# A nanobody against a Paenibacillaceae heme oxygenase

The site on this biliverdin-producing heme oxygenase from Paenibacillaceae was a mostly helical surface where leucine and tryptophan side chains lay among arginines and glutamates. A binder had to cover the hydrophobic groups without stripping water from charges that it could not pair. All structures and binding outcomes described here came from computation, and none was measured in an assay.

Target sequence: MGSTIMERLRQETAEQHERMEENRYARGIMAGSLDRAGYRRYLELFYGFIRPAEERIYPDAQLQAQGLDEGARRKAPLLERDLQALGLGADEIGRLPRCGELPDLSTPARKLGYLYVLEGSTLGGQIISRKLAASLGLEPDSGLRYFHAYGDDTRSRWLEMRSLIQQGSQGQEDETVAAARETFALLERWVEASA

Starting nanobody (VHH, 116 residues): QVQLQESGGGLVQAGGSLRLSCVASGRSTSDDIMVWFRQAPGKERKFVAAIWDKTTVYAESVKGRFTISRDNAKNTVHLQMNSLKPEDTAVYYCHSEDPLKRKGYWGKGTQVTVSS

The predicted pose of the binder on its target:
Amino acid sequence: MGSTIMERLRQETAEQHERMEENRYARGIMAGSLDRAGYRRYLELFYGFIRPAEERIYPDAQLQAQGLDEGARRKAPLLERDLQALGLGADEIGRLPRCGELPDLSTPARKLGYLYVLEGSTLGGQIISRKLAASLGLEPDSGLRYFHAYGDDTRSRWLEMRSLIQQGSQGQEDETVAAARETFALLERWVEASA
Amino acid sequence: QVQLQESGGGLVQAGGSLRLSCVASGRSTSDDIMVWFRQAPGKERKFVAAIWDKTTVYAESVKGRFTISRDNAKNTVHLQMNSLKPEDTAVYYCHSEDPLKRKGYWGKGTQVTVSS
């Protein structure tokens, strides 16, 4: 009897997940020591990765047929609004560096691996949002849209995503796990290289 | 450190109902994602339903027929199964997951057999 896809994802990405929580921006947020400029930089890094990744994963007719609400799941628009609230103009946002090393997102199964990583992060994002609100006086409309994400709907959105992954990855679980591992590794490299 | 004990399985005719229970011990599971899976002979374990706090989700094959619920005072999760079909025949497993610590625990399973 083999492990479920969610068990495999958890077990096979545990180390990468832990390393992402230990980067200097994340540590600064948890310690209350990351200033507004550092926070803006962190959002710029996420934007540089997530914007081009979302251009590759959306639209996807197969995932939509399985219940993926792509409009609700897009995060690049949230990051754009946060960057604007933190003082960047549209031209500046348009010129931000974009990560050139993205995971292979060529199939629905691999897109689910990416979504495991990014949607799973919204649980920790609730803690990060509270820390930043306390330390920087920010609110969703003033720079916390990305980390606030779904707010009170975060549990239901995660449970829905888990169901989509569990049912949508059947027969292609190896690809889903590989893409999740690639997503963590490449995002970590992108964040660390910009330190 | 969490132990899960399923009960309520058995033999039932098609169209009938069963109520499964999963009692947890070792610690409170009120903050856990609680999941029912099932495994038919020779098949992989498949998702049935999940509950986290008051939010529930269901596999398409059981939506409208099965209801997951929890009783936090008794550290128990239930699966009410109505309008049972022969294809629902399986061992049903309870799973508990702490999403923040990313640890999961399995029960030993309970057999459900639906005869035509």
């Amino acid at each position: 009897m083999g492990s479920t896809i969610m068990e495999r994802l958890r077990q096979e990405t545990a180390e990468q997940h832990e390393r992402m929580e230990e980067n200097r921006y994340a540590r600064g947020i948890m310690a209350g020591s990351l200033d507004r400029a550092g926070y803006r930089r962190y959002l710029e890094l996420f934007y540089g990765f997530i914007r081009p990744a979302e251009e590759r994963i959306y639209p996807d007719a197969q995932l939509q047929a399985q219940g993926l609400d792509e409009g609700a799941r897009r995060k690049a628009p949230l990051l754009e609004r946060d960057l604007q609230a933190l003082g960047l103009g549209a031209d500046e946002i348009g010129r931000l560096p974009r990560c050139g090393e993205l995971p292979d997102l060529s199939t629905p199964a691999r897109k689910l691996g990416y979504l495991y990583v990014l949607e799973g992060s919204t649980l920790g994002g609730q803690i990060i949002s509270r820390k930043l609100a306390a330390s920087l006086g920010l609110e969703p409309d003033s720079g916390l849209r990305y980390f606030h994400a779904y707010g009170d709907d975060t549990r239901s959105r995660w449970l829905e995503m888990r169901s989509l992954i569990q049912q949508g990855s059947q027969g292609q679980e190896d690809e889903t796990v590989a893409a999740a591992r690639e997503t963590f590794a490449l995002l970590e490299r992108w964040v660390e290289a910009s330190a | 450190q969490v132990q899960l004990q399923e009960s309520g399985g058995g033999l039932v005719q098609a169209g009938g109902s069963l109520r499964l229970s999963c009692v947890a011990s070792g610690r409170s599971t009120s903050d856990d994602i609680m999941v029912w899976f099932r495994q038919a002979p020779g098949k992989e374990r498949k998702f049935v339903a999940a509950i986290w706090d008051k939010t529930t989700v269901y596999a398409e094959s059981v939506k409208g027929r099965f209801t997951i619920s929890r009783d936090n005072a008794k550290n128990t999760v239930h699966l009410q199964m109505n309008s049972l079909k022969p294809e629902d025949t399986a061992v049903y497993y309870c799973h508990s997951e702490d999403p923040l610590k990313r640890k999961g625990y399995w029960g030993k399973g309970t057999q459900v057999t639906v005869s035509s």

Residues are numbered sequentially along each chain, not by an antibody scheme. A script chose the mutations, all in the binder, and each step was compared with the best design so far.

## CDR3 and the target's arginines

Step 1 introduced D31→N + E97→D, which kept predicted affinity at about the level of the starting design. Binder position 31, in CDR1, had no steady contact as either residue. In CDR3, E97 had formed a salt bridge with target R162, and the shorter aspartate paired with both R162 and R10. Binder R45 and H95 gained contacts, while R102 lost some with target R10 and H17. These shifts may have cancelled out, and the pair was not kept.

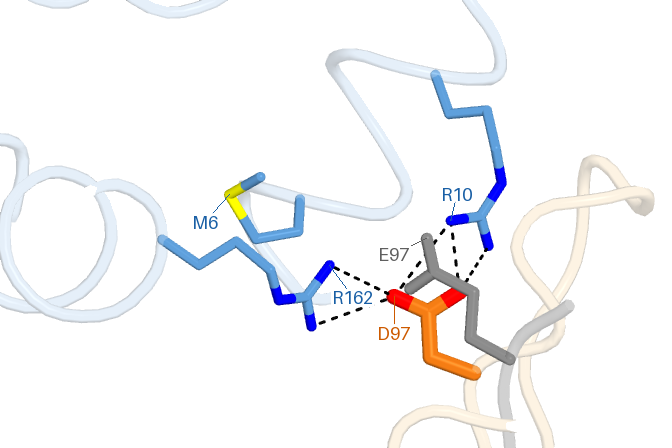
E97→D near target M6, R10 and R162, with the old side chain in gray, the new one in orange and target residues in blue. These views use one predicted model apiece and draw its polar contacts as dashes; the description keeps to bonds found in a majority of the models.

When R102→D was introduced in step 2, modelled binding stayed about the same. This CDR3 arginine had rested against target R10 and H17, with hydrogen bonds to R10, T13, H17 and Y116. Aspartate lay against R10 and Q11 instead, and made a backbone hydrogen bond to Q11. Since even a charge reversal was tolerated, the arginine's network seemed replaceable. The starting design remained the reference.

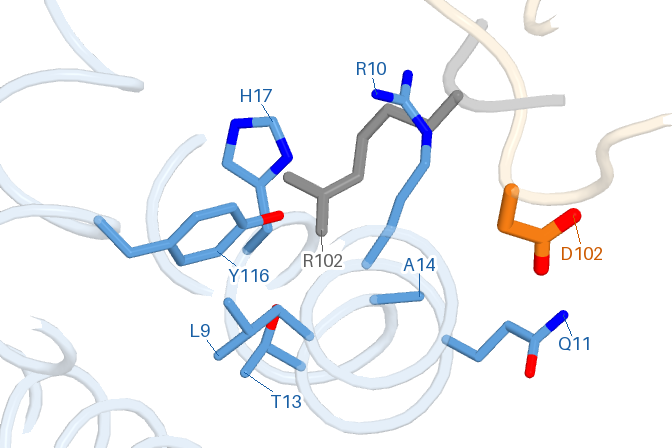
R102→D with target R10, Q11, T13, H17 and Y116.

## CDR1, CDR2 and the patch around target L159

In step 3, W52→A + E97→Q yielded a far looser predicted binder. In CDR2, W52 had spread its indole ring over target L123, R155, W158 and L159, while E97 had paired with R162. The variant could not be placed reliably on the target. Removing both a broad hydrophobic surface and a charge pair plausibly explained this, though the share of each was unknown. Both mutations were discarded.

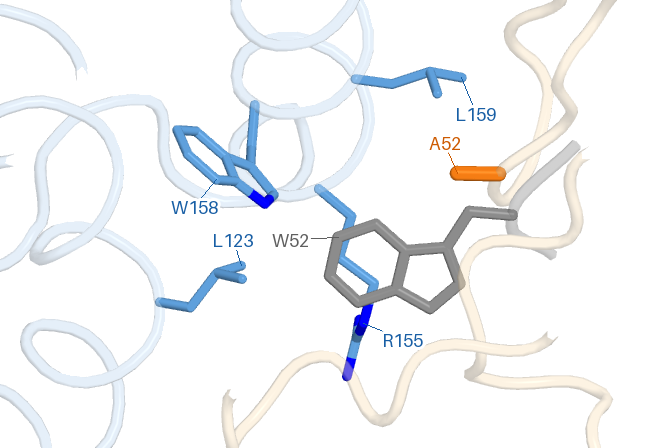
W52→A with target L123, R155, W158 and L159.

Step 4, A50→V + P99→E, left computed affinity near baseline. Valine sat against target L159 just as the CDR2 alanine had. In CDR3, P99 had only grazed L123, and glutamate made similarly faint contact with L123, W158 and R162. Binder V57 lost its contact with target E160. With little gained at either position, the pair was set aside.

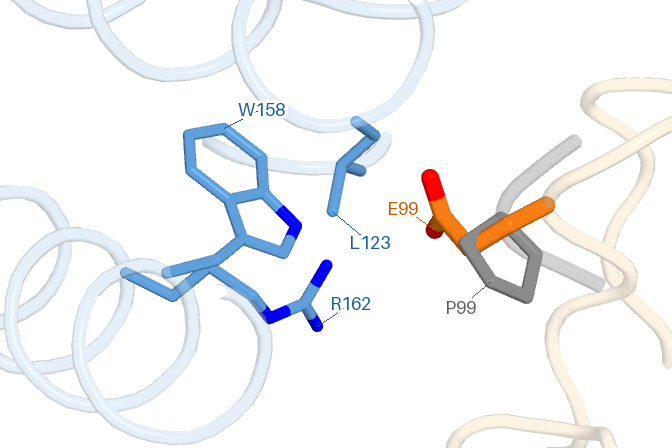
P99→E with target L123, W158 and R162.

With I33→D in step 5, predicted binding weakened greatly. The CDR1 isoleucine had leaned on target R162, and the variant had no dependable bound arrangement. An acid beside an arginine can look attractive, but arginine also offers a hydrocarbon stem and a flat face for nonpolar contact. Aspartate probably gave up that contact and buried a poorly placed charge. I33 stayed.

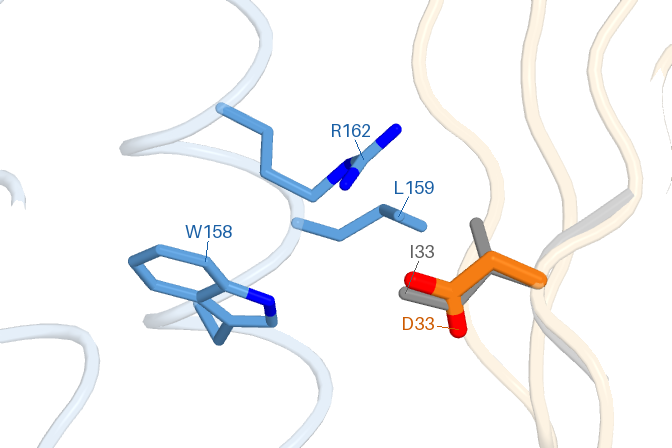
I33→D, laid onto the earlier design's pose, with target W158, L159 and R162.

## The edge near target R10 and the fit of CDR1 and CDR2

G104→Y, applied in step 6, yielded a binder predicted to match the best design so far. The CDR3 glycine had hardly reached target R10, whereas tyrosine lay across E7 and R10. Nearby, binder R102 lost its contact with target H17 and its hydrogen bond to Y116. The ring apparently traded one set of contacts for another, and it was not retained.

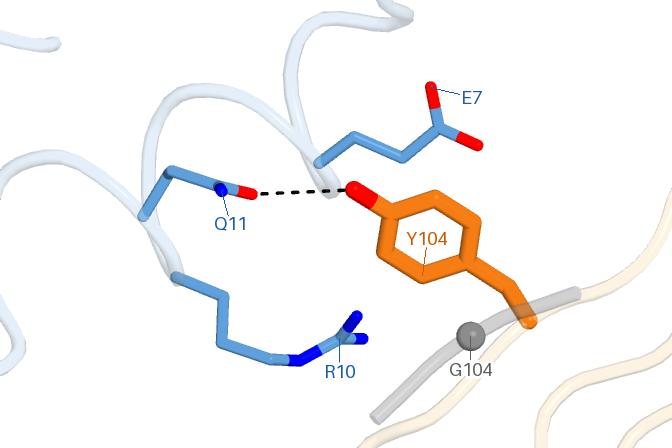
G104→Y with target E7, R10 and Q11.

In step 7, I33→W lowered predicted affinity sharply. Where isoleucine had fitted against target R162, tryptophan left the complex without a trustworthy model. Taken with the aspartate result, this suggested that position 33 needed the right size as well as nonpolar character. The mutation was dropped.

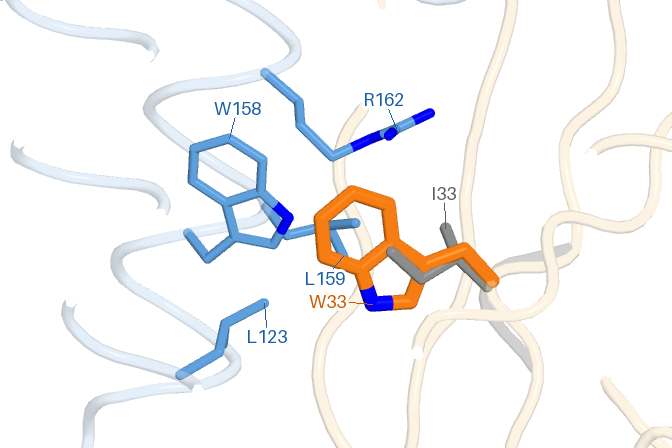
I33→W, laid onto the earlier design's pose, with target L123, W158, L159 and R162.

When step 8 introduced R102→K, computed binding hardly changed. Lysine preserved the contact and backbone hydrogen bond with target R10, along with a hydrogen bond to H17, but lost those to T13 and Y116. As with aspartate, the full reach of the guanidinium group appeared unnecessary. Arginine was left in place.

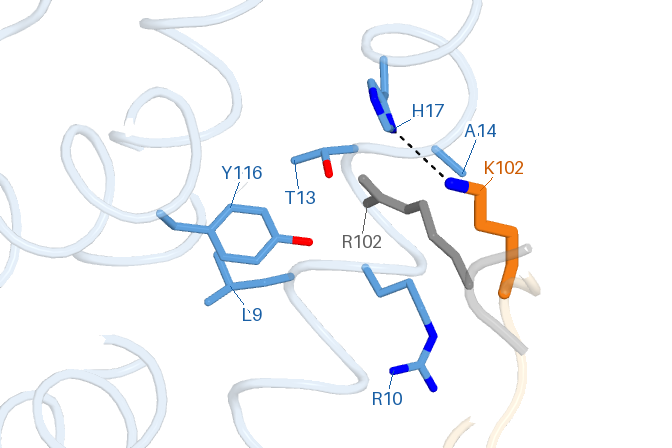
R102→K with target R10, T13, H17 and Y116.

A50→W, in step 9, yielded a much looser binder in the model. Alanine had sat directly against target L159, and no convincing complex emerged with tryptophan. Valine had been accommodated in step 4, so there was probably room for a small branch but not for an indole. A50 was retained.

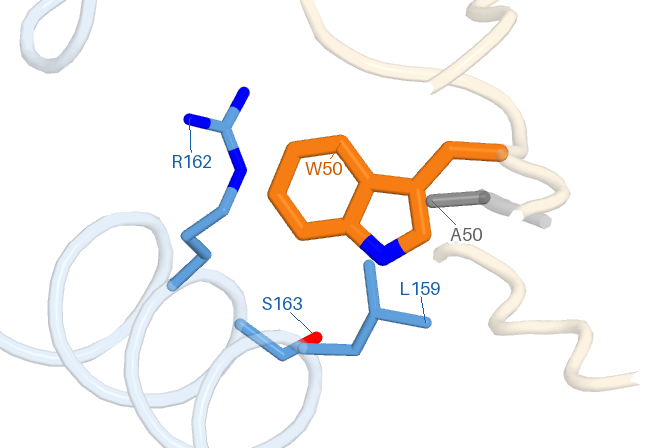
A50→W with target L159, R162 and S163.

## The rim and the surroundings of target R162 and R155

Against the same baseline, step 10's T56→S + K103→S raised predicted affinity. Binder position 56, in CDR2, only brushed target L159 before and after, and position 103, in CDR3, likewise only brushed R10. Binder D53 even lost its salt bridge with target R155. Removing a lysine near R10 may have eased repulsion, but the contacts did not explain the gain, and neither mutation was tested alone. This variant became the best design so far.

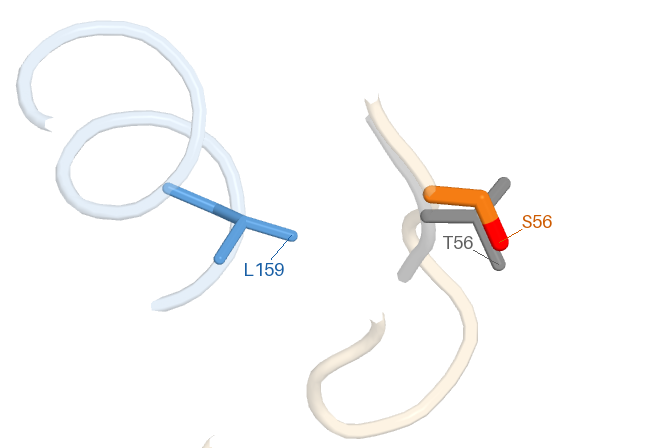
T56→S with target L159.

With V35→D added in step 11, modelled binding improved. The CDR1 valine had been at the limit of contact with target R162, and aspartate formed a salt bridge with it. Binder I33 also gained contact with target L159. The contrast with I33→D was instructive: near the same arginine, this acid replaced a side chain that did little at the interface and appeared well placed to pair. The mutation was carried forward.

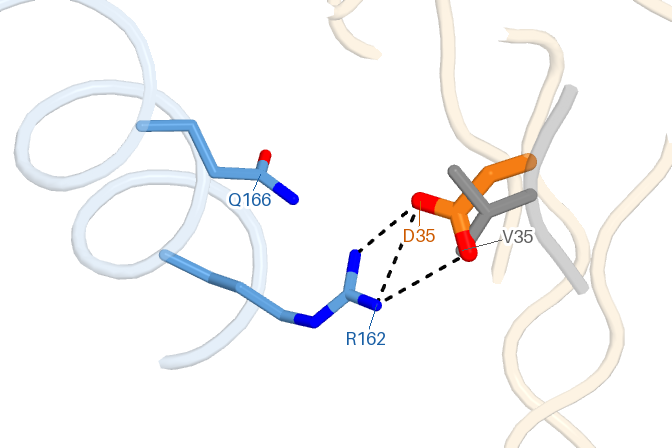
V35→D with target R162 and Q166.

D53→E, applied in step 12, yielded a predicted equivalent of the best design so far. In that design the CDR2 aspartate again lay against target R155 and formed a salt bridge with it, and glutamate did both too. Flexible side chains probably absorbed the extra methylene. D53 was kept.

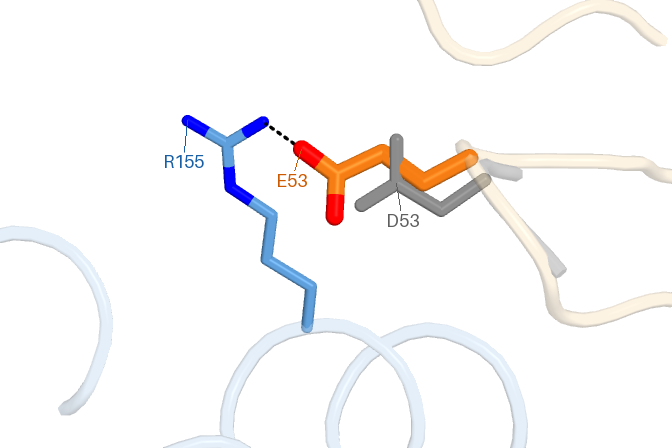
D53→E with target R155.

## Aromatic residues of CDR2 and the CDR3 loop

Step 13, W52→H, lowered computed affinity. Histidine stayed against target R155 and hydrogen-bonded to S156, but gave up tryptophan's contacts with L123, W158 and L159. Binder T55 also lost L159. New contacts from binder E97, D98 and P99, including a salt bridge from D98 to target R155, did not make up the difference. This single mutation pointed to the value of a large hydrophobic ring here, and W52 stayed.

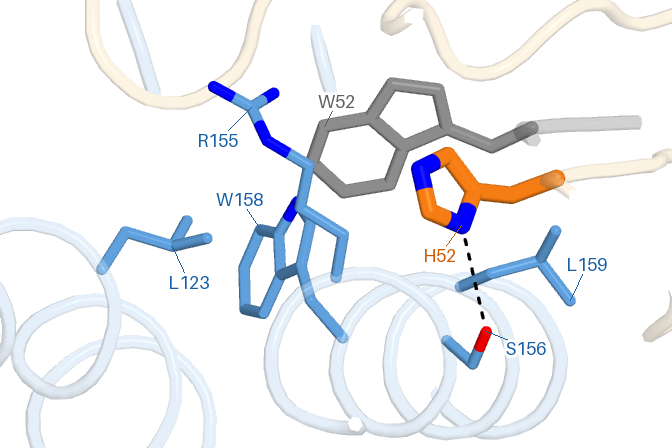
W52→H with target L123, R155, S156, W158 and L159.

When Y58→V + S103→Y was introduced in step 14, predicted binding became far weaker. Binder position 58, in CDR2, only skimmed target S163 and Q167 as either residue, and Y103 lost serine's faint contact with R10. Elsewhere, binder I33 lost target L159, while R102 lost H17 and a hydrogen bond to the R10 backbone. Either mutation might have disturbed the loops, but their own contacts did not account for so large a drop. Neither was kept.

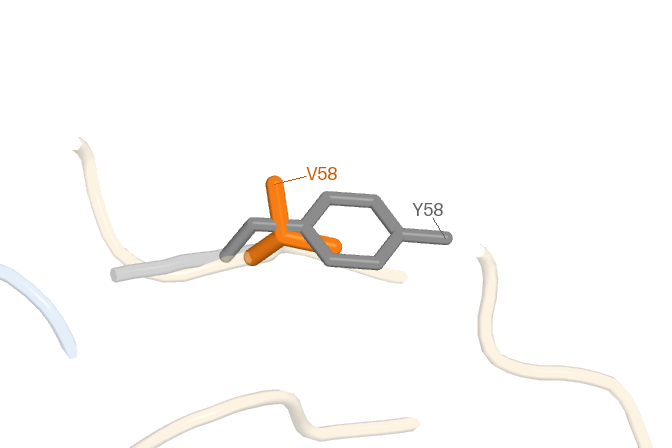
Y58→V, with no target residue close enough to be drawn.

R102→L, in step 15, yielded a looser predicted binder. Leucine rested on target R10 and A14 but lost arginine's hydrogen bonds with R10 and its contact with H17, although binder E97 gained a salt bridge to R10. Aspartate and lysine had both been tolerated, so this position may have preferred a polar side chain of either charge. That inference was tentative, because those were tested on the starting design. R102 remained.

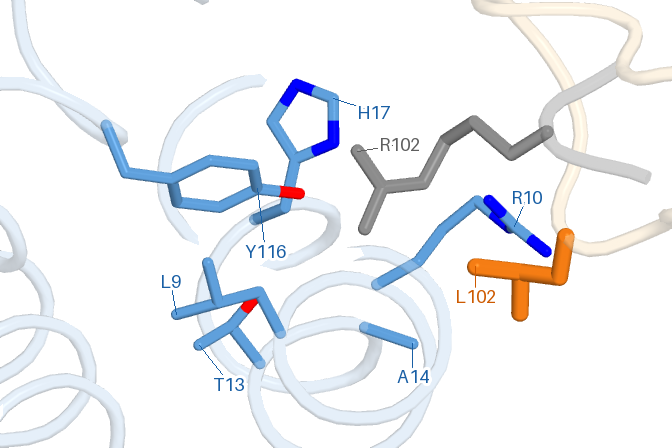
R102→L with target R10, A14 and H17.

Relative to the best design so far, step 16's I33→W + R102→A cut predicted affinity heavily. I33 had been touching target L159 and R162, and R102 had engaged R10 and H17. The variant had no credible placement. I33→W alone had caused a similar collapse in step 7, so it was the likely cause, and little could be learned about alanine at 102. The pair was rejected.

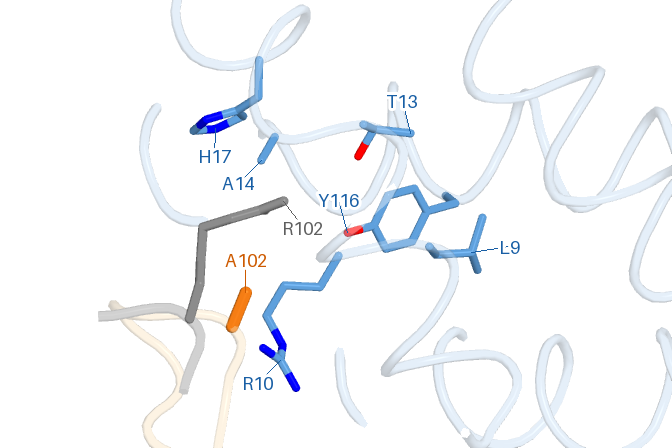
R102→A, laid onto the earlier design's pose, with target R10, A14 and H17.

With P99→E introduced alone in step 17, computed binding improved. Proline by then lay against target L123, and glutamate preserved that contact while adding a hydrogen bond to W158. Salt bridges also appeared from binder D31 to target R155 and from binder E97 to target R10. The same mutation had brought no gain in step 4, when it came with A50→V on the starting design, so its benefit seemed to depend on the surrounding residues. It joined the best design so far.

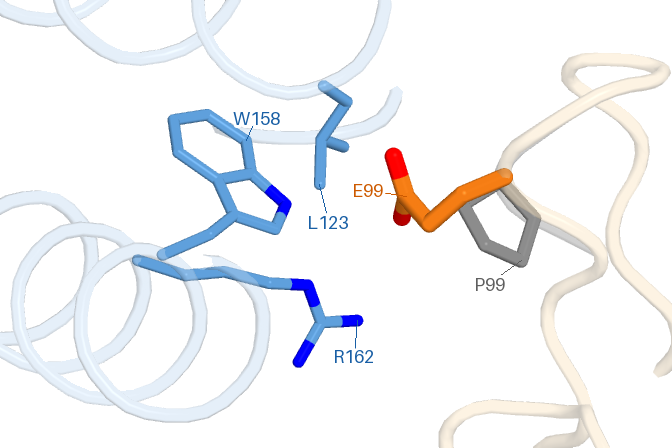
P99→E with target L123, W158 and R162.

In step 18, W52→S + Y58→Q yielded a far looser modelled binder. Serine still touched target R155 and L159 but did not reach L123 or W158, and Q58 kept only a faint contact with Q167. Binder D31 exchanged its salt bridge with target R155 for a backbone hydrogen bond, and binder L100 gained contact with L123. The loss agreed with the other replacements of W52, though Y58→Q may have contributed. The pair was not adopted.

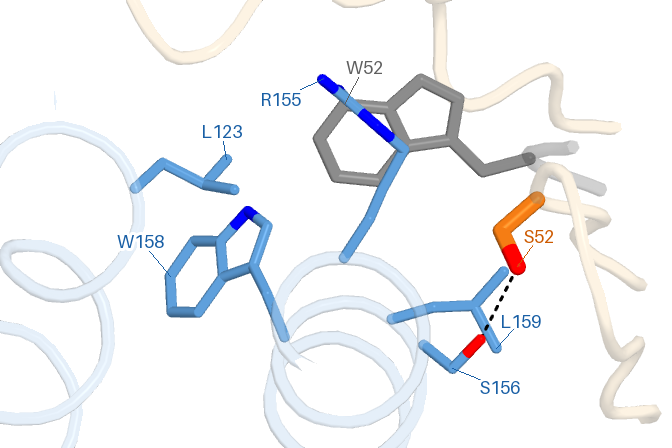
W52→S with target L123, R155, W158 and L159.

## The resulting complex

The best design overall came from step 17 and carried V35→D + T56→S + P99→E + K103→S. It was predicted to bind far better than the starting design, and its interface was modelled with confidence.

Final sequence: QVQLQESGGGLVQAGGSLRLSCVASGRSTSDDIMDWFRQAPGKERKFVAAIWDKTSVYAESVKGRFTISRDNAKNTVHLQMNSLKPEDTAVYYCHSEDELKRSGYWGKGTQVTVSS

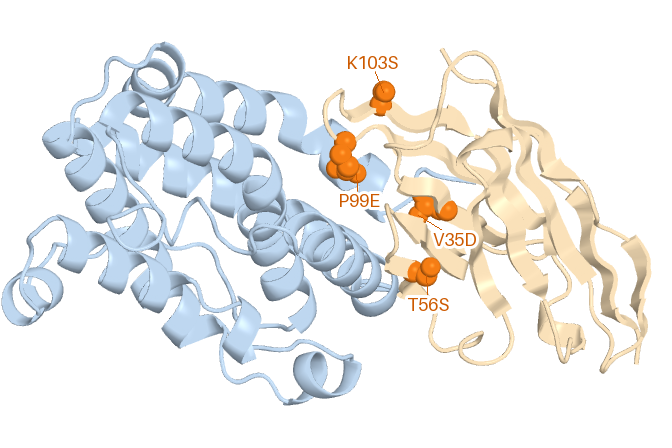
The whole final complex, with the target in pale blue, the binder in pale orange and side chains that differ from the start as orange spheres.

## What the predictions favored at this site

The predictions favored a closely fitted hydrophobic center. Binder W52 covered target L123, R155, W158 and L159, and every variant with a smaller residue there fared worse. Position 33 suited a medium aliphatic side chain against target L159 and R162, and position 50 a small one against L159. Binder T55 and V57 also touched L159, while framework F37, F47 and W106 extended the interface to target T4, E7, S163, Q166 and Q167, though none of these five was varied.

Around that center, the models favored acids positioned to meet the target's arginines: binder D35 with R162, E97 with R10 and R162, and D31 and D53 with R155. Glutamate served equally well at 53, and binder E99 added a hydrogen bond to target W158 in the later background. Position 102 appeared to suit a polar residue, and serines at 56 and 103 helped as a pair.

The changes to avoid, by these predictions, were shrinking W52, placing tryptophan at 33 or 50, placing aspartate at 33, and putting leucine at 102. Replacing Y58 or putting tyrosine at 103 also called for caution, although those mutations appeared only in pairs.